The binder covered a mostly helical surface of a DNA-binding HxlR family transcriptional regulator from Acidobacteriaceae, where nonpolar side chains lay among acidic ones, with a strand and a loop at one edge. The binder was a 78-residue minibinder that rested its first helix along this surface. All structures and binding effects described here were computed, and none was measured.

Target sequence: MSKTVAMSLRLDRVLLDQIAGQWTLLVLGALCDNEGRARFNAIKRAVPGISQKTLTQCLRQLERNGLVQRRVLTQSPLGVEYSFTKLGDTLETPVAALYEWTATYSAAVRAAQARYDGKTCKK

Starting binder sequence: SGLSAQERLRLFLLGVMLRFMVYRFTSRYREAAKVGPGAQEEVAREARRRFEALIRRHPKFAAEIRAAYARLQRLMAQ

The predicted pose of the binder on its target:
Amino acid sequence: MSKTVAMSLRLDRVLLDQIAGQWTLLVLGALCDNEGRARFNAIKRAVPGISQKTLTQCLRQLERNGLVQRRVLTQSPLGVEYSFTKLGDTLETPVAALYEWTATYSAAVRAAQARYDGKTCKK
Amino acid sequence: SGLSAQERLRLFLLGVMLRFMVYRFTSRYREAAKVGPGAQEEVAREARRRFEALIRRHPKFAAEIRAAYARLQRLMAQ
């Protein structure tokens, strides 16, 4: 196996955690619902239960990964807006792939789990 | 409703996917307006094809998929 293939099989765990995190997925959905751009407080209102600290951390990591960009707004009211970058727009693909896999194979996974649990049930 | 844990996960992921689809098609439709009505029609036709295919592949969630498509149609009409 070439080095390139081996490297591609070692997923970036930081990026994977970003995409697969429940809070992160909800934040991405809130941006989608606001046409790809929203002020901090609008995102926070759209994701019930998220703390300010958690939202700040999500947006910082998304910005660090180049998936969203932060813009200072100088028109009234002053504030900060977050929006998808072109790279962030590509997240539709992995989200769709994750859904399609779970929708296609969830029954098979449940059957495998049931077989395993039946075999590992202690006497 | 009485959805299993696995069904709740599927519905959650579907919801995120549909929100991205609506956002992306709306964005593409507005960008296509700068090119002309033919480009807009092509985006709308692709969106119809993709949402219809999604309903065929996942009939259990057809209502959710149709609702997202209706939202997209309203946004494209703006």

Each mutant was compared with the baseline, the best design up to that point. All mutations were in the binder.

## Mutant 1: Y23E+R30Q

For Y23E+R30Q, the predicted direction of binding was steeply downward. Binder Y23 had lain against target C32, E35, G36 and F84 and hydrogen-bonded to D89, while binder R30 formed a salt bridge with E35. The mutant could not be placed reliably. Trading a ring for a carboxylate and removing a positive charge probably suited this acidic edge poorly.

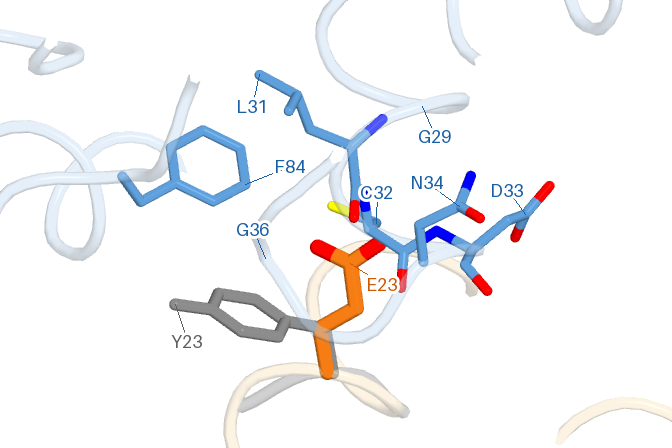
Y23E laid onto the earlier design's pose near target C32, D33 and F84, with the old side chain gray, the new one orange and target residues blue. Only one of the repeated predictions is pictured each time, with dashes for its possible hydrogen bonds; the text follows the consensus of the predictions, so the two can differ.

## Mutant 2: R24F+R57K

The predicted affinity of R24F+R57K trailed the baseline's by a wide margin. Binder R24 had formed a salt bridge with target D89 and touched E92, and binder R57 had paired with target E100. No dependable complex emerged. Lysine preserves a charge whereas phenylalanine does not, making R24F the likelier cause.

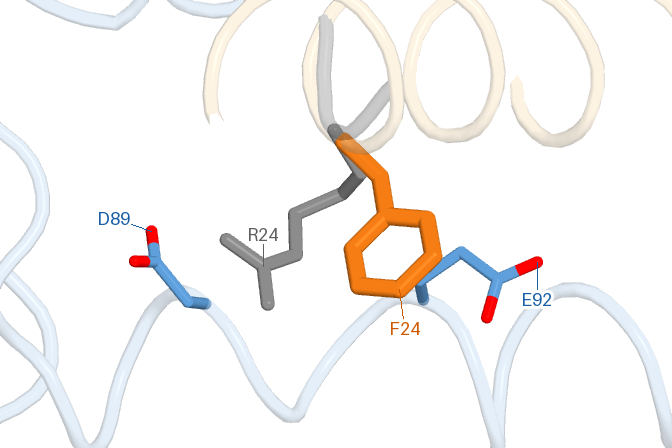
R24F beside target D89 and E92.

## Mutant 3: R57I+L75M

Against the target, R57I+L75M made for an essentially unchanged binder in the prediction. Binder I57 gave up the salt bridge to target E100, while binder M75 settled against target E35, which leucine had only grazed. Either the bridge mattered little or the new contact offset its loss.

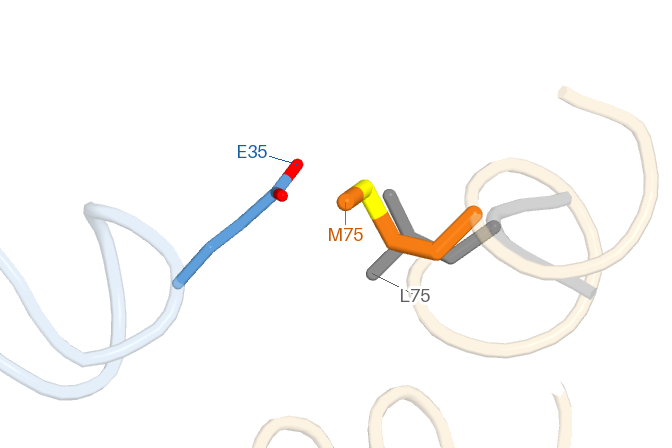
L75M beside target E35.

## Mutant 4: F20L+R57K

Computed binding fell sharply with F20L+R57K, and the binder's position became uncertain. Binder F20 had occupied a largely nonpolar pocket formed by target L28, C32, F84, L91, E92 and V95. Since position 57 had just tolerated losing its bridge to target E100, the likelier explanation was that leucine underfilled this pocket.

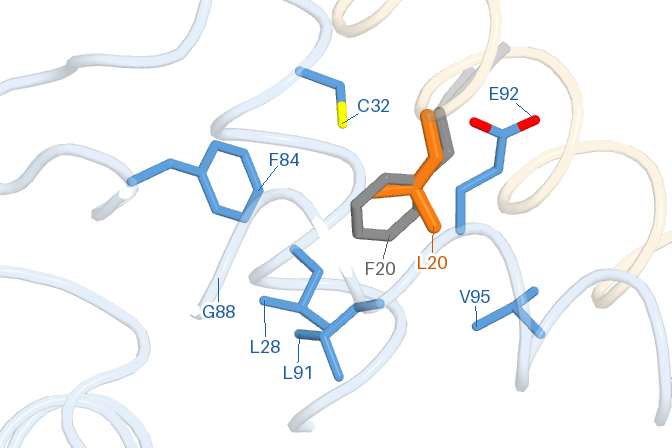
F20L among target L28, C32, F84, L91 and V95.

## Mutant 5: L13M+Y23F

L13M+Y23F conferred a modelled affinity far below the baseline's, with no trustworthy arrangement of the chains. Binder L13 had rested on target L98, Y99 and T102. Phenylalanine at binder position 23 kept the ring but lacked the hydroxyl for bonding to target D89. That loss may have been costly, although L13M could also have contributed.

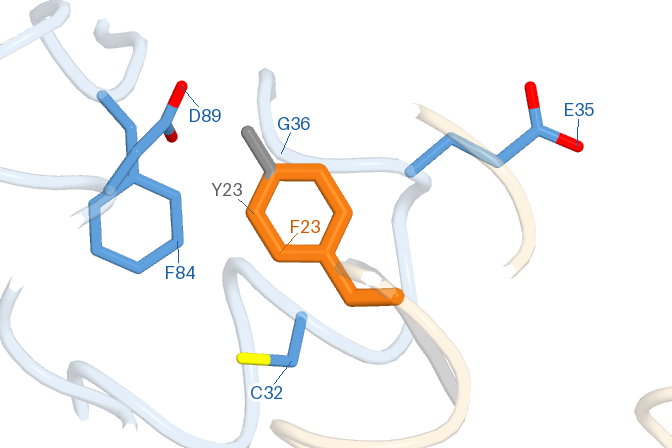
Y23F near target C32, E35, F84 and D89.

## Mutant 6: L14M+L75M

L14M+L75M was predicted to bind about as well as the baseline. Binder M14 leaned on target Y99 as leucine had, and binder M75 again reached target E35. Exchanging these similarly sized nonpolar side chains brought no evident gain.

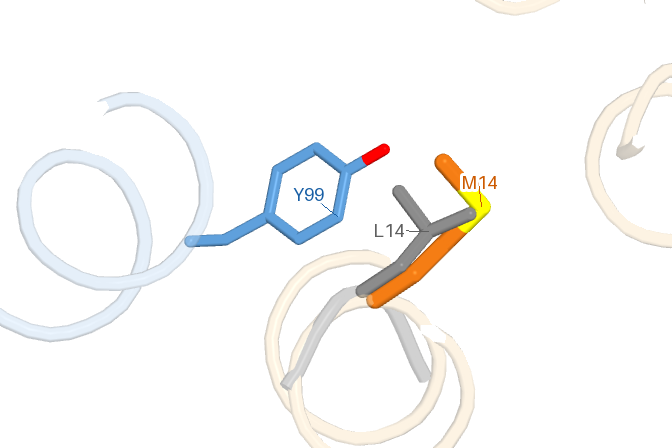
L14M beside target Y99.

## Mutant 7: R19E+F20W

With R19E+F20W, predicted binding dropped steeply, and no convincing pose was found. Binder R19 had lain over target G29 and formed a salt bridge with D33, which glutamate would be expected to repel. Tryptophan may also have been too bulky for the pocket of binder F20. The two effects could not be separated.

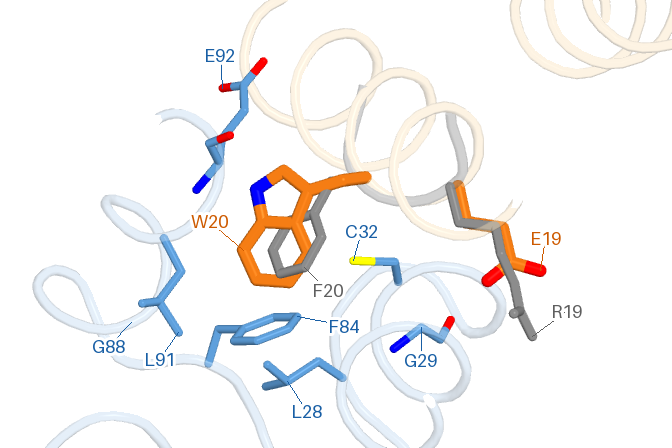
R19E+F20W near target L28, G29, C32, F84 and L91.

## Mutant 8: F12M+M17I

The computed affinity of F12M+M17I fell short of the baseline's. Binder M12 kept target L26 but exchanged L25 for Q22, while binder I17 added V95 to its contacts with A96 and Y99. Binder L13 lost target T102, and binder F20 lost V95. Removing a ring and introducing a branched side chain may have altered how the helix sat.

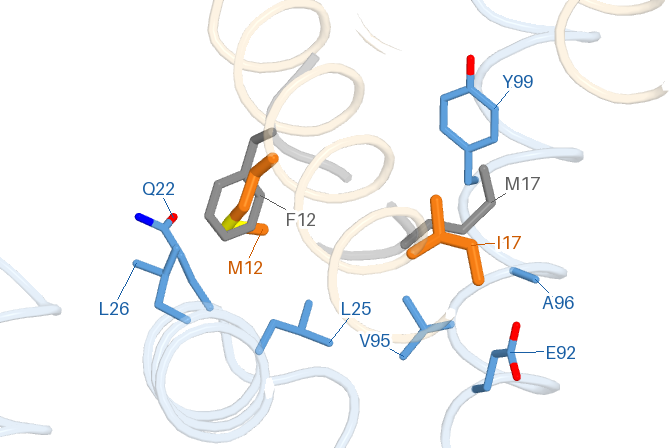
F12M+M17I near target Q22, L25, L26, V95, A96 and Y99.

## Mutant 9: G15R+T26N

G15R+T26N made for a better predicted binder and became the baseline. Neither binder position had held a steady contact; afterwards R15 still had none, and N26 only brushed target E35. Elsewhere, binder Q6 gained a hydrogen bond to target Q113. The contacts explained little, though replacing glycine may have stabilized the first helix.

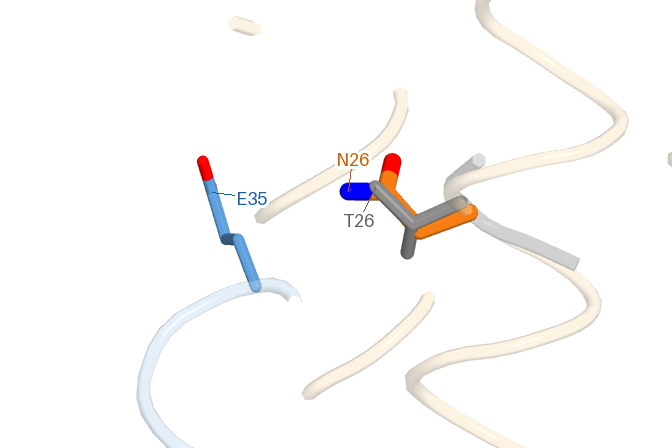
T26N beside target E35.

## Mutant 10: V22T+F61D

The predicted direction for V22T+F61D was upward, and both mutations joined G15R+T26N in the baseline. Binder position 22 stayed clear of the target. In a binder loop, D61 hydrogen-bonded to target Y99, which F61 had scarcely reached. A carboxylate suits a tyrosine hydroxyl, so this bond plausibly helped, although F61D was not tested alone.

Other contacts shifted too. Binder L9 gained target T102, R10 gained Y99, and R50 paired with E92 as in the starting design. Binder Q6, L13 and F20 drew away from target R110, T102 and V95, respectively.

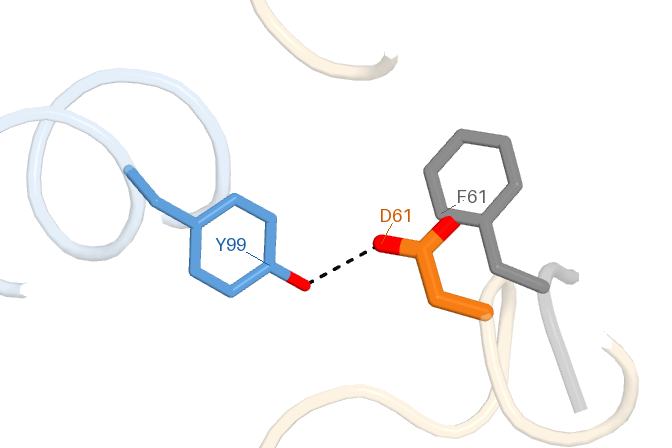
F61D beside target Y99.

## Mutant 11: R10A+R57E

The modelled affinity of R10A+R57E roughly equalled the baseline's. Binder A10 retained target T102 but lost Y99 and A103, and binder E57 put a like charge beside target E100. Binder S4 and Q6 picked up target R110 and S106, perhaps in compensation. Neither arginine appeared essential.

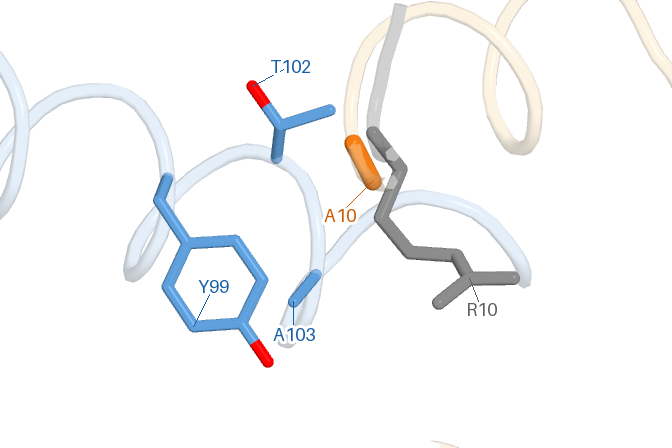
R10A near target Y99, T102 and A103.

## Mutant 12: E7Q+L13H

E7Q+L13H yielded a binder of similar predicted strength. Binder Q7 lost glutamate's marginal contact with target R110, while binder H13 covered target L98 and Y99 as leucine had. Binder R24 exchanged its hydrogen bond to the target D89 backbone for a salt bridge with that residue. Position 13 apparently accepted a more polar side chain that preserved the packing.

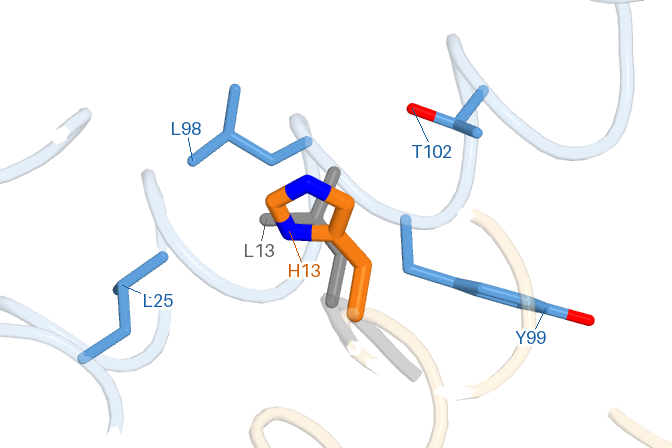
L13H near target L25, L98, Y99 and T102.

## Mutant 13: R10K+Y23W

Computed binding declined with R10K+Y23W. Binder K10 kept arginine's contacts with target Y99, T102 and A103. Binder W23 still covered target C32, E35, G36 and F84, but lost D89 and hydrogen-bonded to the E35 backbone instead. The new bond was probably a poor substitute for the tyrosine's link to D89.

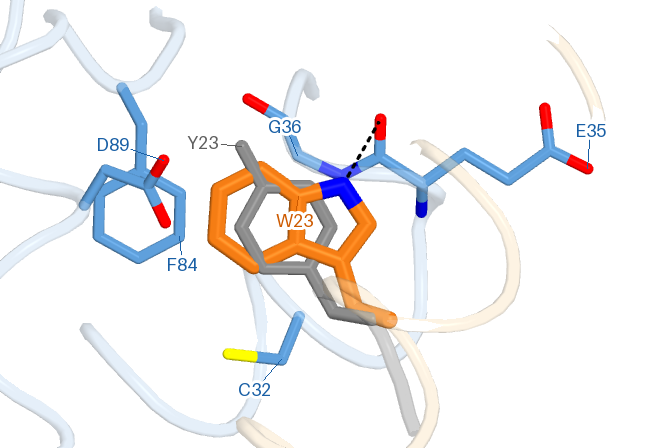
Y23W near target C32, E35, F84 and D89.

## Mutant 14: A53R+R57K

A53R+R57K matched the baseline closely in predicted affinity. Binder R53, like alanine, found no lasting partner on the target, and binder K57 maintained the salt bridge to target E100. This tolerance strengthened the inference that R24F and F20L had caused the losses in mutants 2 and 4.

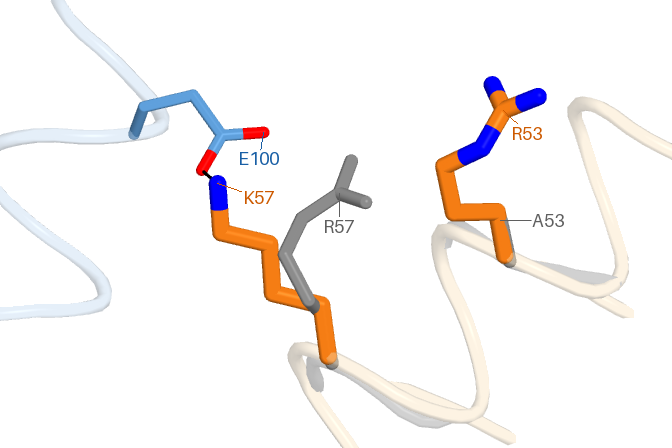
A53R+R57K with target E100.

## Mutant 15: E7D+L14K

Against the target, E7D+L14K made for a worse binder in the model. Binder D7 gained a salt bridge with target R110, and binder K14 still touched target Y99, but binder K60 now lay near the like-charged R110. That repulsion, or placing a charge where leucine and methionine had served, may have outweighed the new bridge.

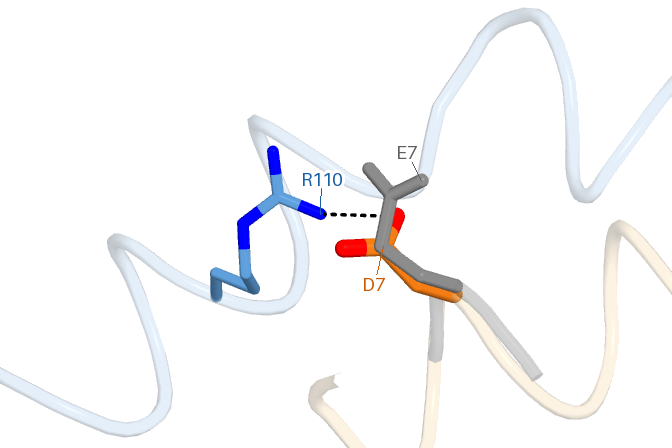
E7D beside target R110.

## Mutant 16: F20V+R24I

Predicted binding moved sharply downward with F20V+R24I. Binder V20 reached only target C32 and E92, losing L28, F84 and L91. Binder I24 still touched target D89 and E92, but without arginine's backbone hydrogen bond to the former or salt bridge to the latter. An underfilled pocket and lost polar bonds probably both contributed.

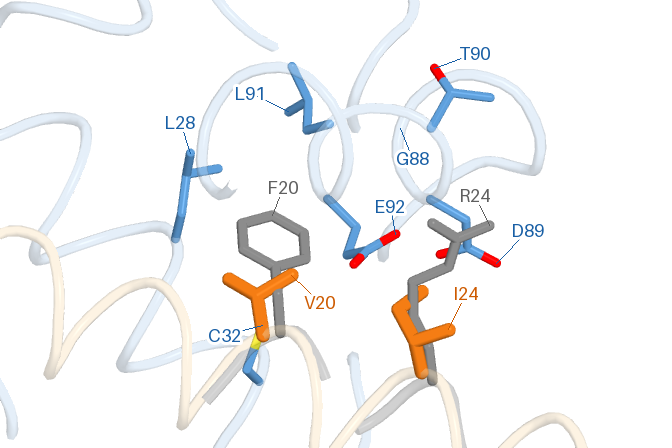
F20V+R24I near target L28, C32, D89, L91 and E92.

## Mutant 17: Y23L+R24K

The computed affinity of Y23L+R24K lagged far behind the baseline's. Binder L23 kept target C32, E35, G36 and F84, and binder K24 kept the salt bridge to E92, but both lost target D89. Binder R19 also lost its bond to the target G29 backbone, and binder R50 its bridge to E92. Nonpolar bulk and positive charge seemed insufficient without the hydrogen bonds to D89.

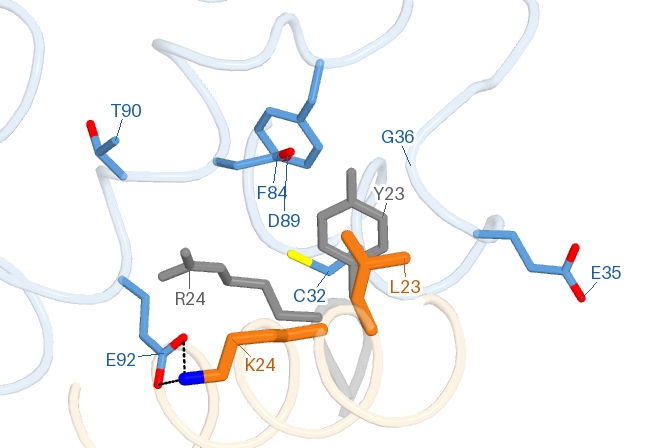
Y23L+R24K near target C32, E35, F84, D89 and E92.

## Mutant 18: F20K+N26S

F20K+N26S produced a much weaker predicted binder, whose placement was unresolved. Binder N26 had only skimmed target E35, whereas binder F20 had filled the pocket lined by target L28, F84 and L91. The cost of burying a lysine there was the more plausible cause.

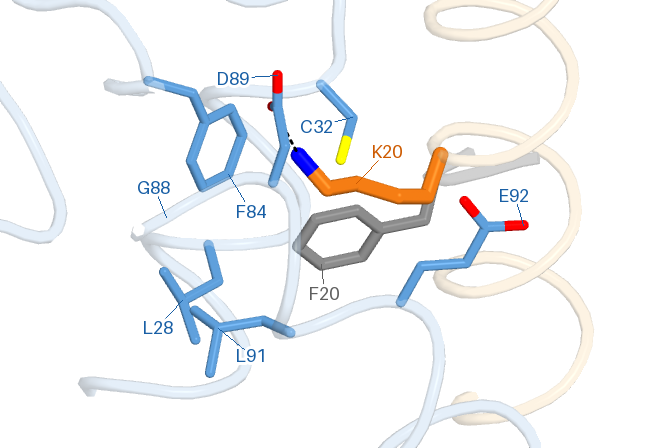
F20K among target L28, C32, F84 and L91.

## Mutant 19: R19E+F20Q

For R19E+F20Q, computed binding fell steeply, and the chains found no reliable fit. Binder R19 had bonded to target D33 and the G29 backbone, roles that glutamate could not fill. Glutamine at binder position 20 offered a polar amide to a largely nonpolar pocket. Either mutation might have sufficed.

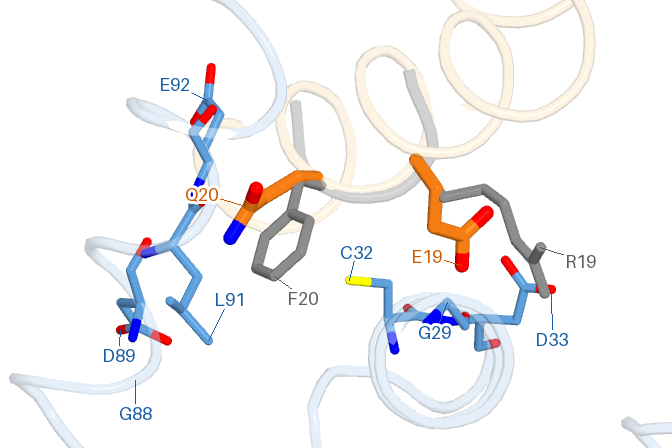
R19E+F20Q laid onto the earlier design's pose near target G29, C32, D33 and L91.

## The final design

The best design overall was mutant 10, carrying G15R+V22T+T26N+F61D. It was predicted to bind far better than the starting design, with a confidently modelled interface.

Final binder sequence: SGLSAQERLRLFLLRVMLRFMTYRFNSRYREAAKVGPGAQEEVAREARRRFEALIRRHPKDAAEIRAAYARLQRLMAQ

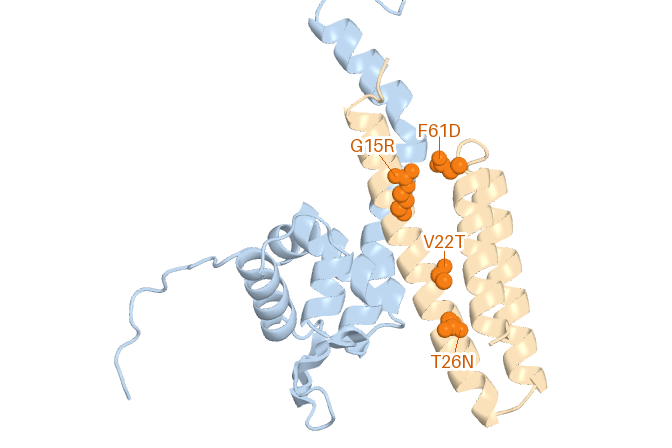
The whole final complex, with the target pale blue, the binder pale orange and side chains that differ from the start as orange spheres.

## What the target favored

The predictions favored an interface centered on binder positions 19, 20, 23 and 24: phenylalanine at 20 in the pocket of target L28, C32, F84 and L91, tyrosine at 23 bonding to D89, and arginines at 19 and 24 facing D33 and the D89 and E92 pair. Every mutant that altered one of these lost predicted affinity, even with conservative replacements, though each carried two mutations.

Along the same binder helix, the predictions supported keeping F12, L14 and M17 against target L25, L26, A96 and Y99, while binder positions 10, 13 and 57 were more permissive. Gains came from pairs of peripheral mutations, which removed a helical glycine and added a hydrogen-bond partner for target Y99, among other changes. The predictions argued against resizing or polarizing the side chain at binder position 20, putting acidic residues at 19 or 23, and giving up the hydrogen bonds to target D89.